# Reading the interface of a minibinder and a START domain

The starting design is a 67-residue minibinder with three helices, modelled against a START domain-containing protein from Bacteroidota. All structures and outcomes here are computed predictions, plausible but unverified by experiment.

Target sequence: MKIKFALFFSIILSSYSYSINETYYWRLEKNENGIKVYSRPMKGFDFREVRVVNKVKSTLSAIVAVILDTKNYPKWVYGCSNTSTLKILNDQEIYNYQVTDLPWPLSDRDVVSHFKVSQDPTTKVVTFSKIGMADYIPAKEGMVRVQNFQSITVLTPLPGDSVQIELEMHLDASGNIPDWVVNDNMVAAPYNSTMSMLKRIPLYQTAYYYFIKEDSF

Starting binder: MKKLKRSDDGEDDEEFEEMKESFVKRFKKNGVDDEIMERLLRFLEEMYDNGEELDDDNLASFVLFIL

The two are predicted to dock like this:
């Protein structure tokens, strides 16, 4: 737990520490179809941060709907084979269970996360956070429980009925694996999942959430 | 997960080839570029040829993505 807690706490503190002490550069790994994928190392850790940035013409609510519709993740989230809701805390917060299939002979992974959506009332920026809760339910036979999961997705309203979508997440990288394997392989899944998500947004055009305010003209 | 390690009698070689086929299918489904896929496969072959033990933990980084 100490290492995993330190990693989570370090991501929040690392943003603060990096601002004060050192500058870390994002490296652009892919820029196709309006989707930019960046990575950078996390000093002192075996993880790399990945950031995906794109813009889409859409309401905030339609994008929120795609991301909240966890039961349909197998249709667009790369590798996801199954999901379930473990607990509904309120309309903006759940504990989510998710299975990622891995190719033979690897064991599939499962993830338990605290999934939350909120909006800043001033800026109208929408934030999704997913934070791993590996101990919330017992380990399942045949699965490897992910211990160090987190991601954040930020939706920023822009002029012209557009929204900037930013995803930031860790990817676990073993110290035995060269950086090029991690970097070249890391970008395909987040890129393709983002492409697939964007193609699904039109299915949610009528979405409404009382907790999401759209920009006025 | 079954551990894979090159042995003197070649006992695990068929299983290693089966693993590579499984990873190729996954890489193709993920849209991994052919050049990158070839580099990944050569790296896995080097690990195996050097006698490294391939297990769940050291292989997962090649294929794991969670959103």
């Amino acid at each position: 737990m100490k290492i995993k807690f330190a990693l989570f706490f370090s991501i929040i503190l690392s943003s603060y520490s990096y601002s004060i002490n050192e500058t870390y550069y994002w490296r652009l790994e892919k820029n196709e179809n309006g989707i930019k994928v960046y990575s950078r190392p996390m000093k002192g850790f075996d993880f790399r941060e990945v950031r995906v940035v794109n813009k889409v013409k859409s309401t905030l609510s339609a994008i929120v709907a795609v991301i909240l519709d966890t039961k349909n993740y197998p249709k667009w989230v790369y590798g996801c084979s199954n999901t379930s809701t473990l607990k509904i805390l309120n309309d903006q917060e759940i504990y989510n269970y998710q299975v990622t299939d891995l190719p033979w002979p690897l064991s599939d992974r499962d993830v338990v996360s605290h999934f939350k959506v909120s909006q800043d009332p001033t800026t109208k920026v929408v934030t999704f956070s997913k934070i791993g809760m590996a101990d919330y339910i017992p380990a399942k036979e045949g699965m490897v429980r992910v211990q160090n999961f987190q991601s954040i997705t930020v939706l920023t309203p822009l002029p012209g009925d557009s929204v900037q979508i930013e995803l930031e997440m860790h990817l676990d990288a073993s110290g035995n694996i060269p950086d090029w394997v991690v970097n070249d392989n890391m970008v395909a899944a987040p890129y393709n999942s983002t492409m697939s998500m964007l193609k699904r947004i039109p299915l949610y055009q009528t979405a409404y959430y009382y907790f999401i305010k759209e920009d006025s003209f | 997960m079954k551990k894979l390690k090159r042995s003197d009698d070649g006992e695990d070689d068929e299983e290693f080839e089966e693993m590579k086929e499984s990873f190729v299918k996954r890489f193709k489904k993920n849209g991994v570029d052919d050049e990158i896929m070839e580099r990944l496969l050569r790296f896995l072959e080097e690990m195996y040829d050097n006698g490294e033990e391939l297990d769940d933990d050291n292989l997962a980084s090649f294929v794991l993505f969670i959103l």

The binder's first helix lies against target loops bearing Tyr78 and Leu102 to Leu106. Its second rests on the target helix around Trp180 and Asp184. Its third passes the target's Arg109 and Ile177, leading to a hydrophobic tail that reaches the target's strands. Each step is compared with the reference, the best design so far, which is initially this one.

## 1. Phe65Tyr

What does an added hydroxyl do in the binder's tail? By the model, Phe65Tyr is less likely to bind, so the reference stays.

Phe65 packs against the target's Met169, Ala189 and Pro190, whereas tyrosine meets Met186 in a shifted pose. This nonpolar site may offer the hydroxyl no hydrogen-bonding partner.

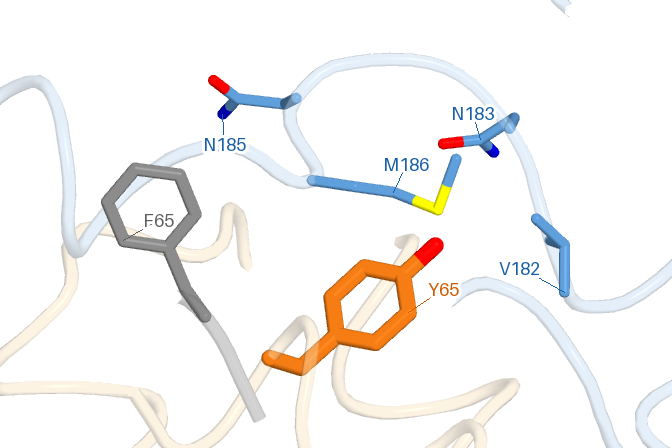
Phe65Tyr near the target's Asn185 and Met186, with the old binder laid onto the new pose, the old side chain gray, the new one orange and target residues blue. The close-ups each come from a single predicted structure, whose polar contacts are dashed; the discussion ignores those that don't recur across predictions.

## 2. Asn30Trp + Asp56Val + Phe62Asn

What follows from one substitution in the first helix and two in the third? The combination is far inferior by the score and is dropped.

In the reference, binder Asn30 touches the target's Tyr78 and Asn192, Asp56 forms a salt bridge with target Arg109, and Phe62 lies against target Ile177 and Val181. The variant cannot be placed reliably. Added bulk, lost charge or lost hydrophobic surface could each be responsible.

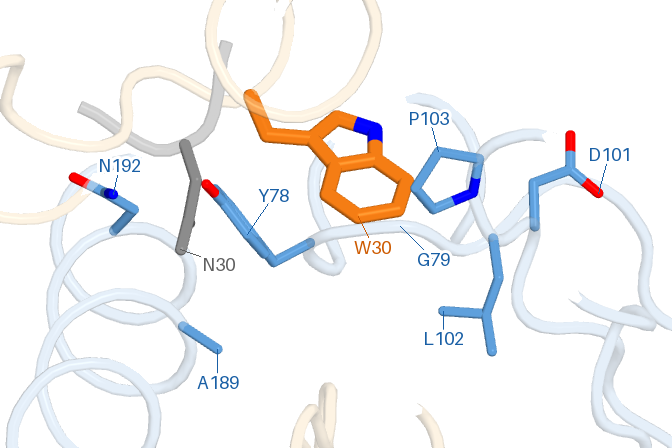
Asn30Trp with the target's Tyr78, Gly79 and Asn192.

## 3. Asp56Gln

How does a neutral amide compare with the acid at position 56, in the third helix? The model rates Asp56Gln much less likely to bind, and aspartate stays.

Besides pairing with the target's Arg109, Asp56 hydrogen-bonds to target Ser107 and rests on Leu106. Glutamine yields no trustworthy pose. It can form hydrogen bonds but has no negative charge, which suggests that the salt bridge matters.

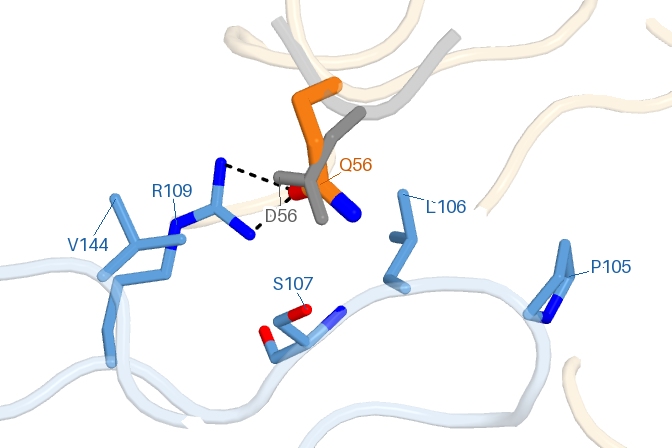
Asp56Gln with the target's Leu106, Ser107 and Arg109.

## 4. Ile36Leu

Does side-chain branching matter in the second helix? Ile36Leu is inferior by the score and is set aside.

Ile36 rests on the target's Asp184, while leucine meets Asn185. The pose shifts, and binder Met1 leaves target Pro105 and Leu106. Moving the branch away from the backbone may change how this helix seats.

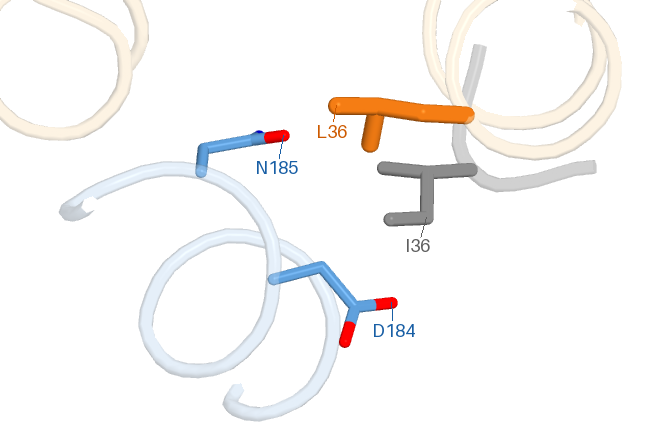
Ile36Leu beside the target's Asp184 and Asn185.

## 5. Ile36Val

What about one carbon fewer at the same position? Ile36Val is more likely to bind, by the model, and becomes the reference.

Valine keeps the contact with target Asp184. The backbone of binder Leu64 gains a hydrogen bond to target Asn185, although a few contacts elsewhere lapse. Valine shares isoleucine's branch next to the backbone, so the site may suit that shape in its more compact form.

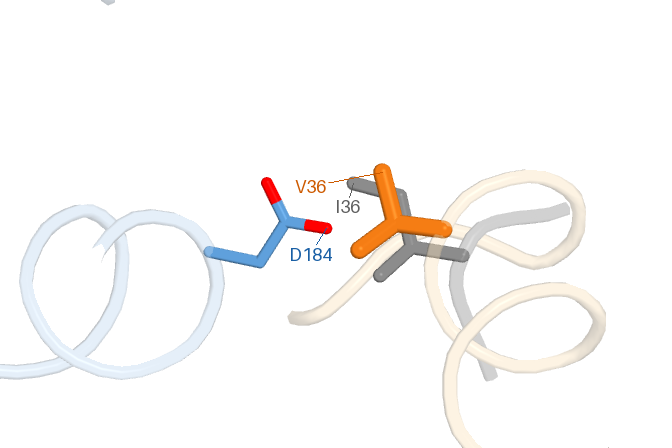
Ile36Val beside the target's Asp184.

## 6. Asp57Glu

What happens when an acid in the third helix grows by one carbon? By the score, Asp57Glu is far inferior, and the reference is unchanged.

In the reference, Asp57 also forms a salt bridge with the target's Arg109, which glutamate only grazes. Binder Leu64 loses its new hydrogen bond too. The charge is the same, so reach and geometry are the probable issue.

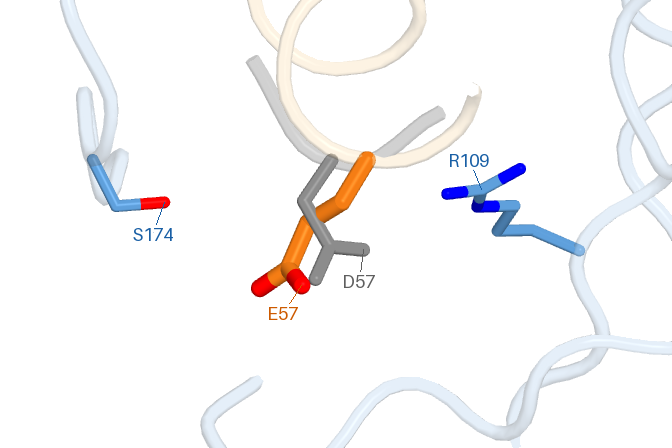
Asp57Glu near the target's Arg109 and Ser174.

## 7. Gly31Ala + Leu59Glu + Val63Phe

How does the design respond to one loop substitution and two in the third helix? This variant is far less likely to bind, by the model, and is discarded.

Binder Gly31 sits at the fringe of target Ala188 and Asn192, Leu59 leans on target Leu106, and Val63 on target Pro103. No dependable pose emerges afterward. Charge against a hydrophobic loop, a crowding ring or a stiffer turn might explain this, but the effects cannot be separated.

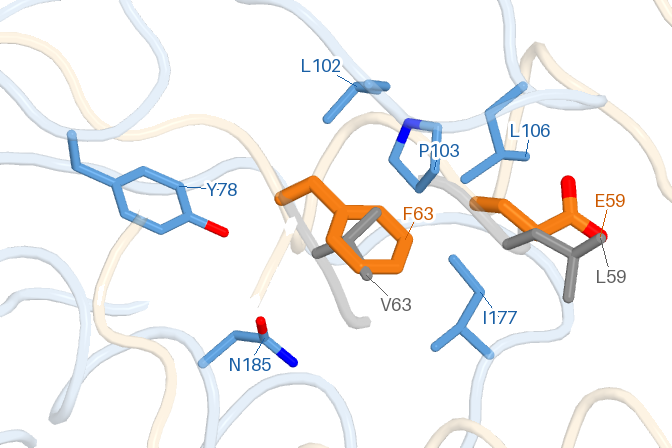
Val63Phe and Leu59Glu with the target's Leu102, Pro103 and Leu106.

## 8. Asp56Ala + Phe65Tyr + Ile66Leu

What comes of shortening residue 56 while altering two tail residues? The result is far inferior by the score, and none of the three is kept.

Alanine cannot pair with target Arg109 and hardly reaches Leu106. As the pose shifts, binder Tyr65 moves to target Ile177, Val181 and Val187. Binder residue 66 trades target Val111, Val146 and Phe149 for Met186. The result agrees with steps 1 and 3 without singling out a cause.

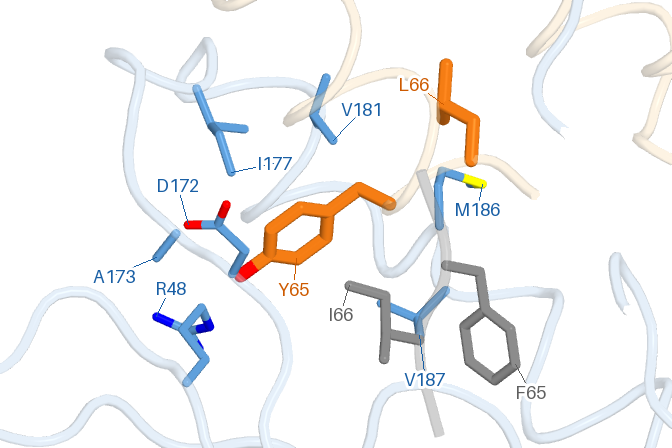
Phe65Tyr and Ile66Leu near the target's Ile177, Val181, Met186 and Val187, with the old binder laid onto the new pose.

## 9. Asp56Glu

How does a longer acid fare at position 56? The model finds Asp56Glu about as likely to bind as the reference, which keeps aspartate.

Glutamate preserves the salt bridge to target Arg109, the hydrogen bond to Ser107's backbone and the contact with Leu106. Similarly sized glutamine fared far worse, so charge appears to matter more than length here. Neighboring position 57 allowed no such lengthening.

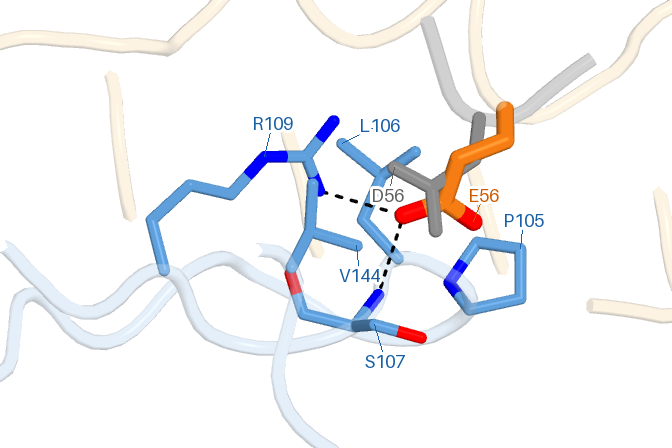
Asp56Glu with the target's Leu106, Ser107 and Arg109.

## 10. Arg26Phe

What if an aromatic ring replaces a positive charge in the first helix? Arg26Phe is superior by the score and is carried forward as the reference.

Arg26 hydrogen-bonds to the target's Tyr78 and the backbone of Asp101. Phenylalanine gives up those bonds, keeps the packing on Tyr78 and Pro103, and adds Leu102. Nearby, binder Asn30 and Gly31 gain hydrogen bonds to target Gly79 and Asn192. A ring probably suits this largely hydrophobic patch better than a charge that must shed water.

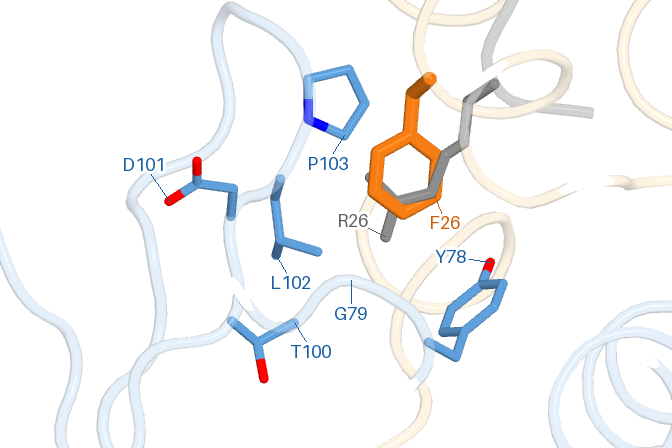
Arg26Phe with the target's Tyr78, Asp101, Leu102 and Pro103.

## 11. Ser61Thr

Does an extra methyl group in the third helix register? Ser61Thr is about level by the score and is not adopted.

Both residues touch target Ile177. Threonine adds a backbone hydrogen bond to target Asn185, while binder Asn58 loses contact with Ile177. The changes may roughly cancel.

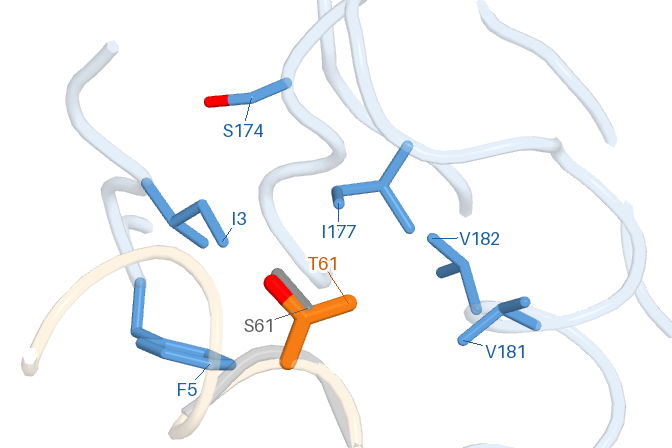
Ser61Thr near the target's Ser174, Ile177 and Val181.

## 12. Leu4Phe

What does a ring do in the binder's opening loop? By the model, Leu4Phe leaves the likelihood of binding about the same, so leucine stays.

Leu4 just brushes target Pro105, whereas phenylalanine packs against both Trp104 and Pro105. Binder Asp56, however, loses its hydrogen bond to target Ser107. New packing does not guarantee a better design.

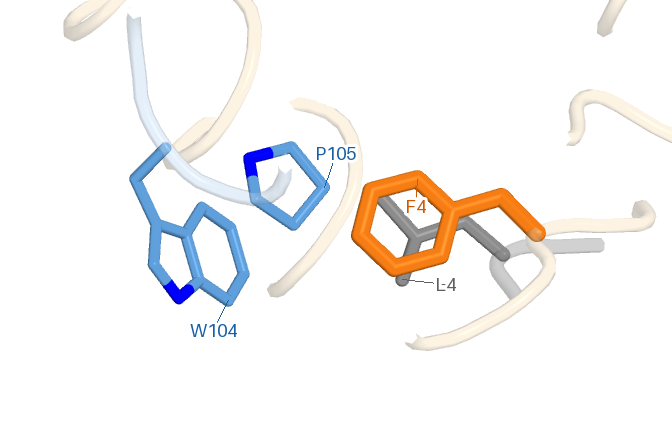
Leu4Phe beside the target's Trp104 and Pro105.

## 13. Leu67Ser

How does a small polar residue fare at the binder's C-terminus? The score barely distinguishes Leu67Ser from the reference, which stands.

Serine gives up leucine's packing on target Val77 and Leu167 and touches Met169 instead. The backbone hydrogen bond to target Gln98 survives, so the main chain may matter more here than the side chain.

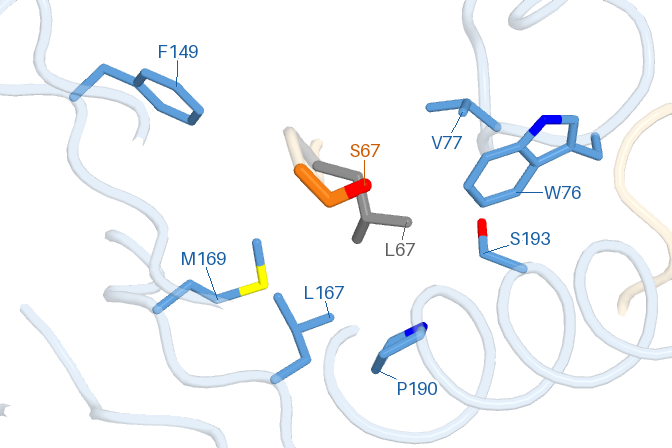
Leu67Ser with the target's Val77, Leu167 and Met169.

## 14. Glu18Lys + Phe43Lys + Leu67Met

What do lysines in the first two helices and a terminal methionine do together? The model considers this variant more likely to bind, and it becomes the reference with all three substitutions.

Binder Lys18 packs against target Trp104, which glutamate scarcely reached. Binder Lys43 retains phenylalanine's contacts with target Pro178 and Trp180 but loses Val181. Binder Met67 keeps the backbone bond to target Gln98 and rests on Ser193 instead of Val77 and Leu167. Lysine's carbon chain and positive tip can both suit a tryptophan ring, but no single substitution can be credited.

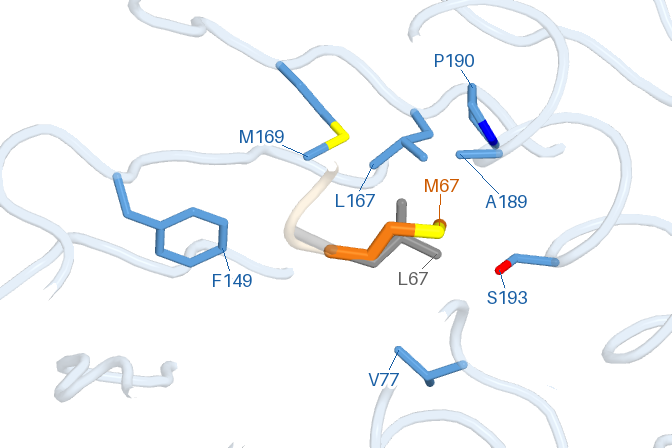
Leu67Met with the target's Val77, Leu167 and Ser193.

## 15. Ile66Pro

What does proline do in the tail? Ile66Pro is inferior by the score, so isoleucine remains.

Ile66 nestles among the target's Thr100, Val111, Val146 and Phe149, while proline meets only Met169. Binder Val63 also loses its backbone hydrogen bond to target Tyr78. Proline's short, rigid ring probably leaves isoleucine's site unfilled and constrains the tail.

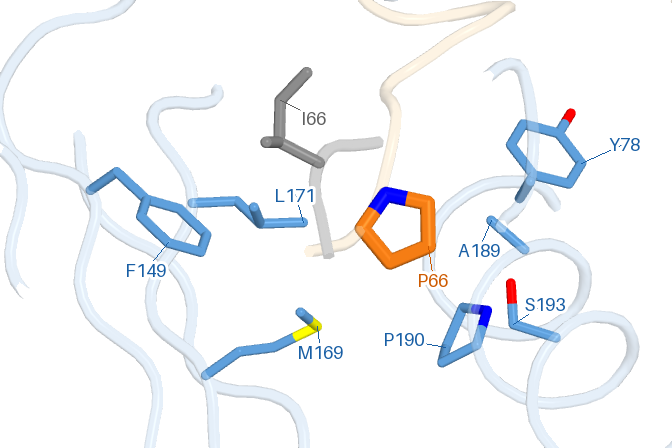
Ile66Pro near the target's Tyr78, Phe149 and Met169.

## What this target wants

The best design is that of step 14, carrying Glu18Lys + Arg26Phe + Ile36Val + Phe43Lys + Leu67Met. By the model, it is far more likely to bind than the starting design, and its interface is predicted with confidence.

Final binder: MKKLKRSDDGEDDEEFEKMKESFVKFFKKNGVDDEVMERLLRKLEEMYDNGEELDDDNLASFVLFIM

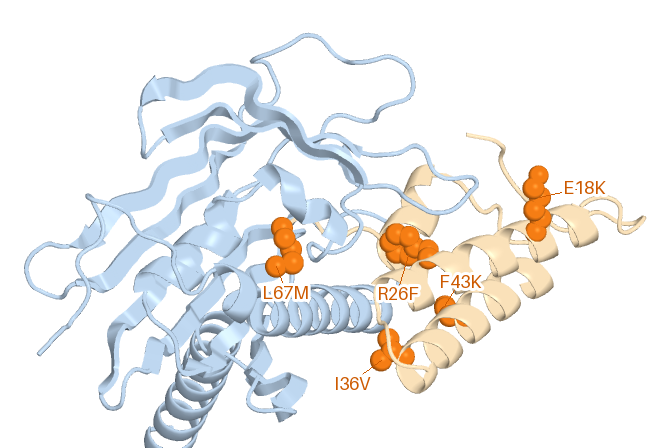
The whole final complex, with the target pale blue, the binder pale orange and side chains that differ from the start as orange spheres.

The predictions favor a hydrophobic tail, with binder Phe65 against target Met169, Ala189 and Pro190, and Ile66 against target Val111, Val146 and Phe149. They also favor phenylalanine at binder position 26 for the target's Tyr78, Leu102 and Pro103, and compact valine at 36 beside target Asp184. Near target Arg109, they favor either acid at binder position 56 and aspartate over glutamate at 57, although the latter salt bridge is not seen in the final model.

Binder positions 4, 61 and 67 tolerate the alternatives tried, while the lysines beside target Trp104 and Trp180 are supported only as part of a combination. The predictions argue against removing the binder's charge at 56, lengthening the acid at 57, or placing leucine at 36, tyrosine at 65 or proline at 66.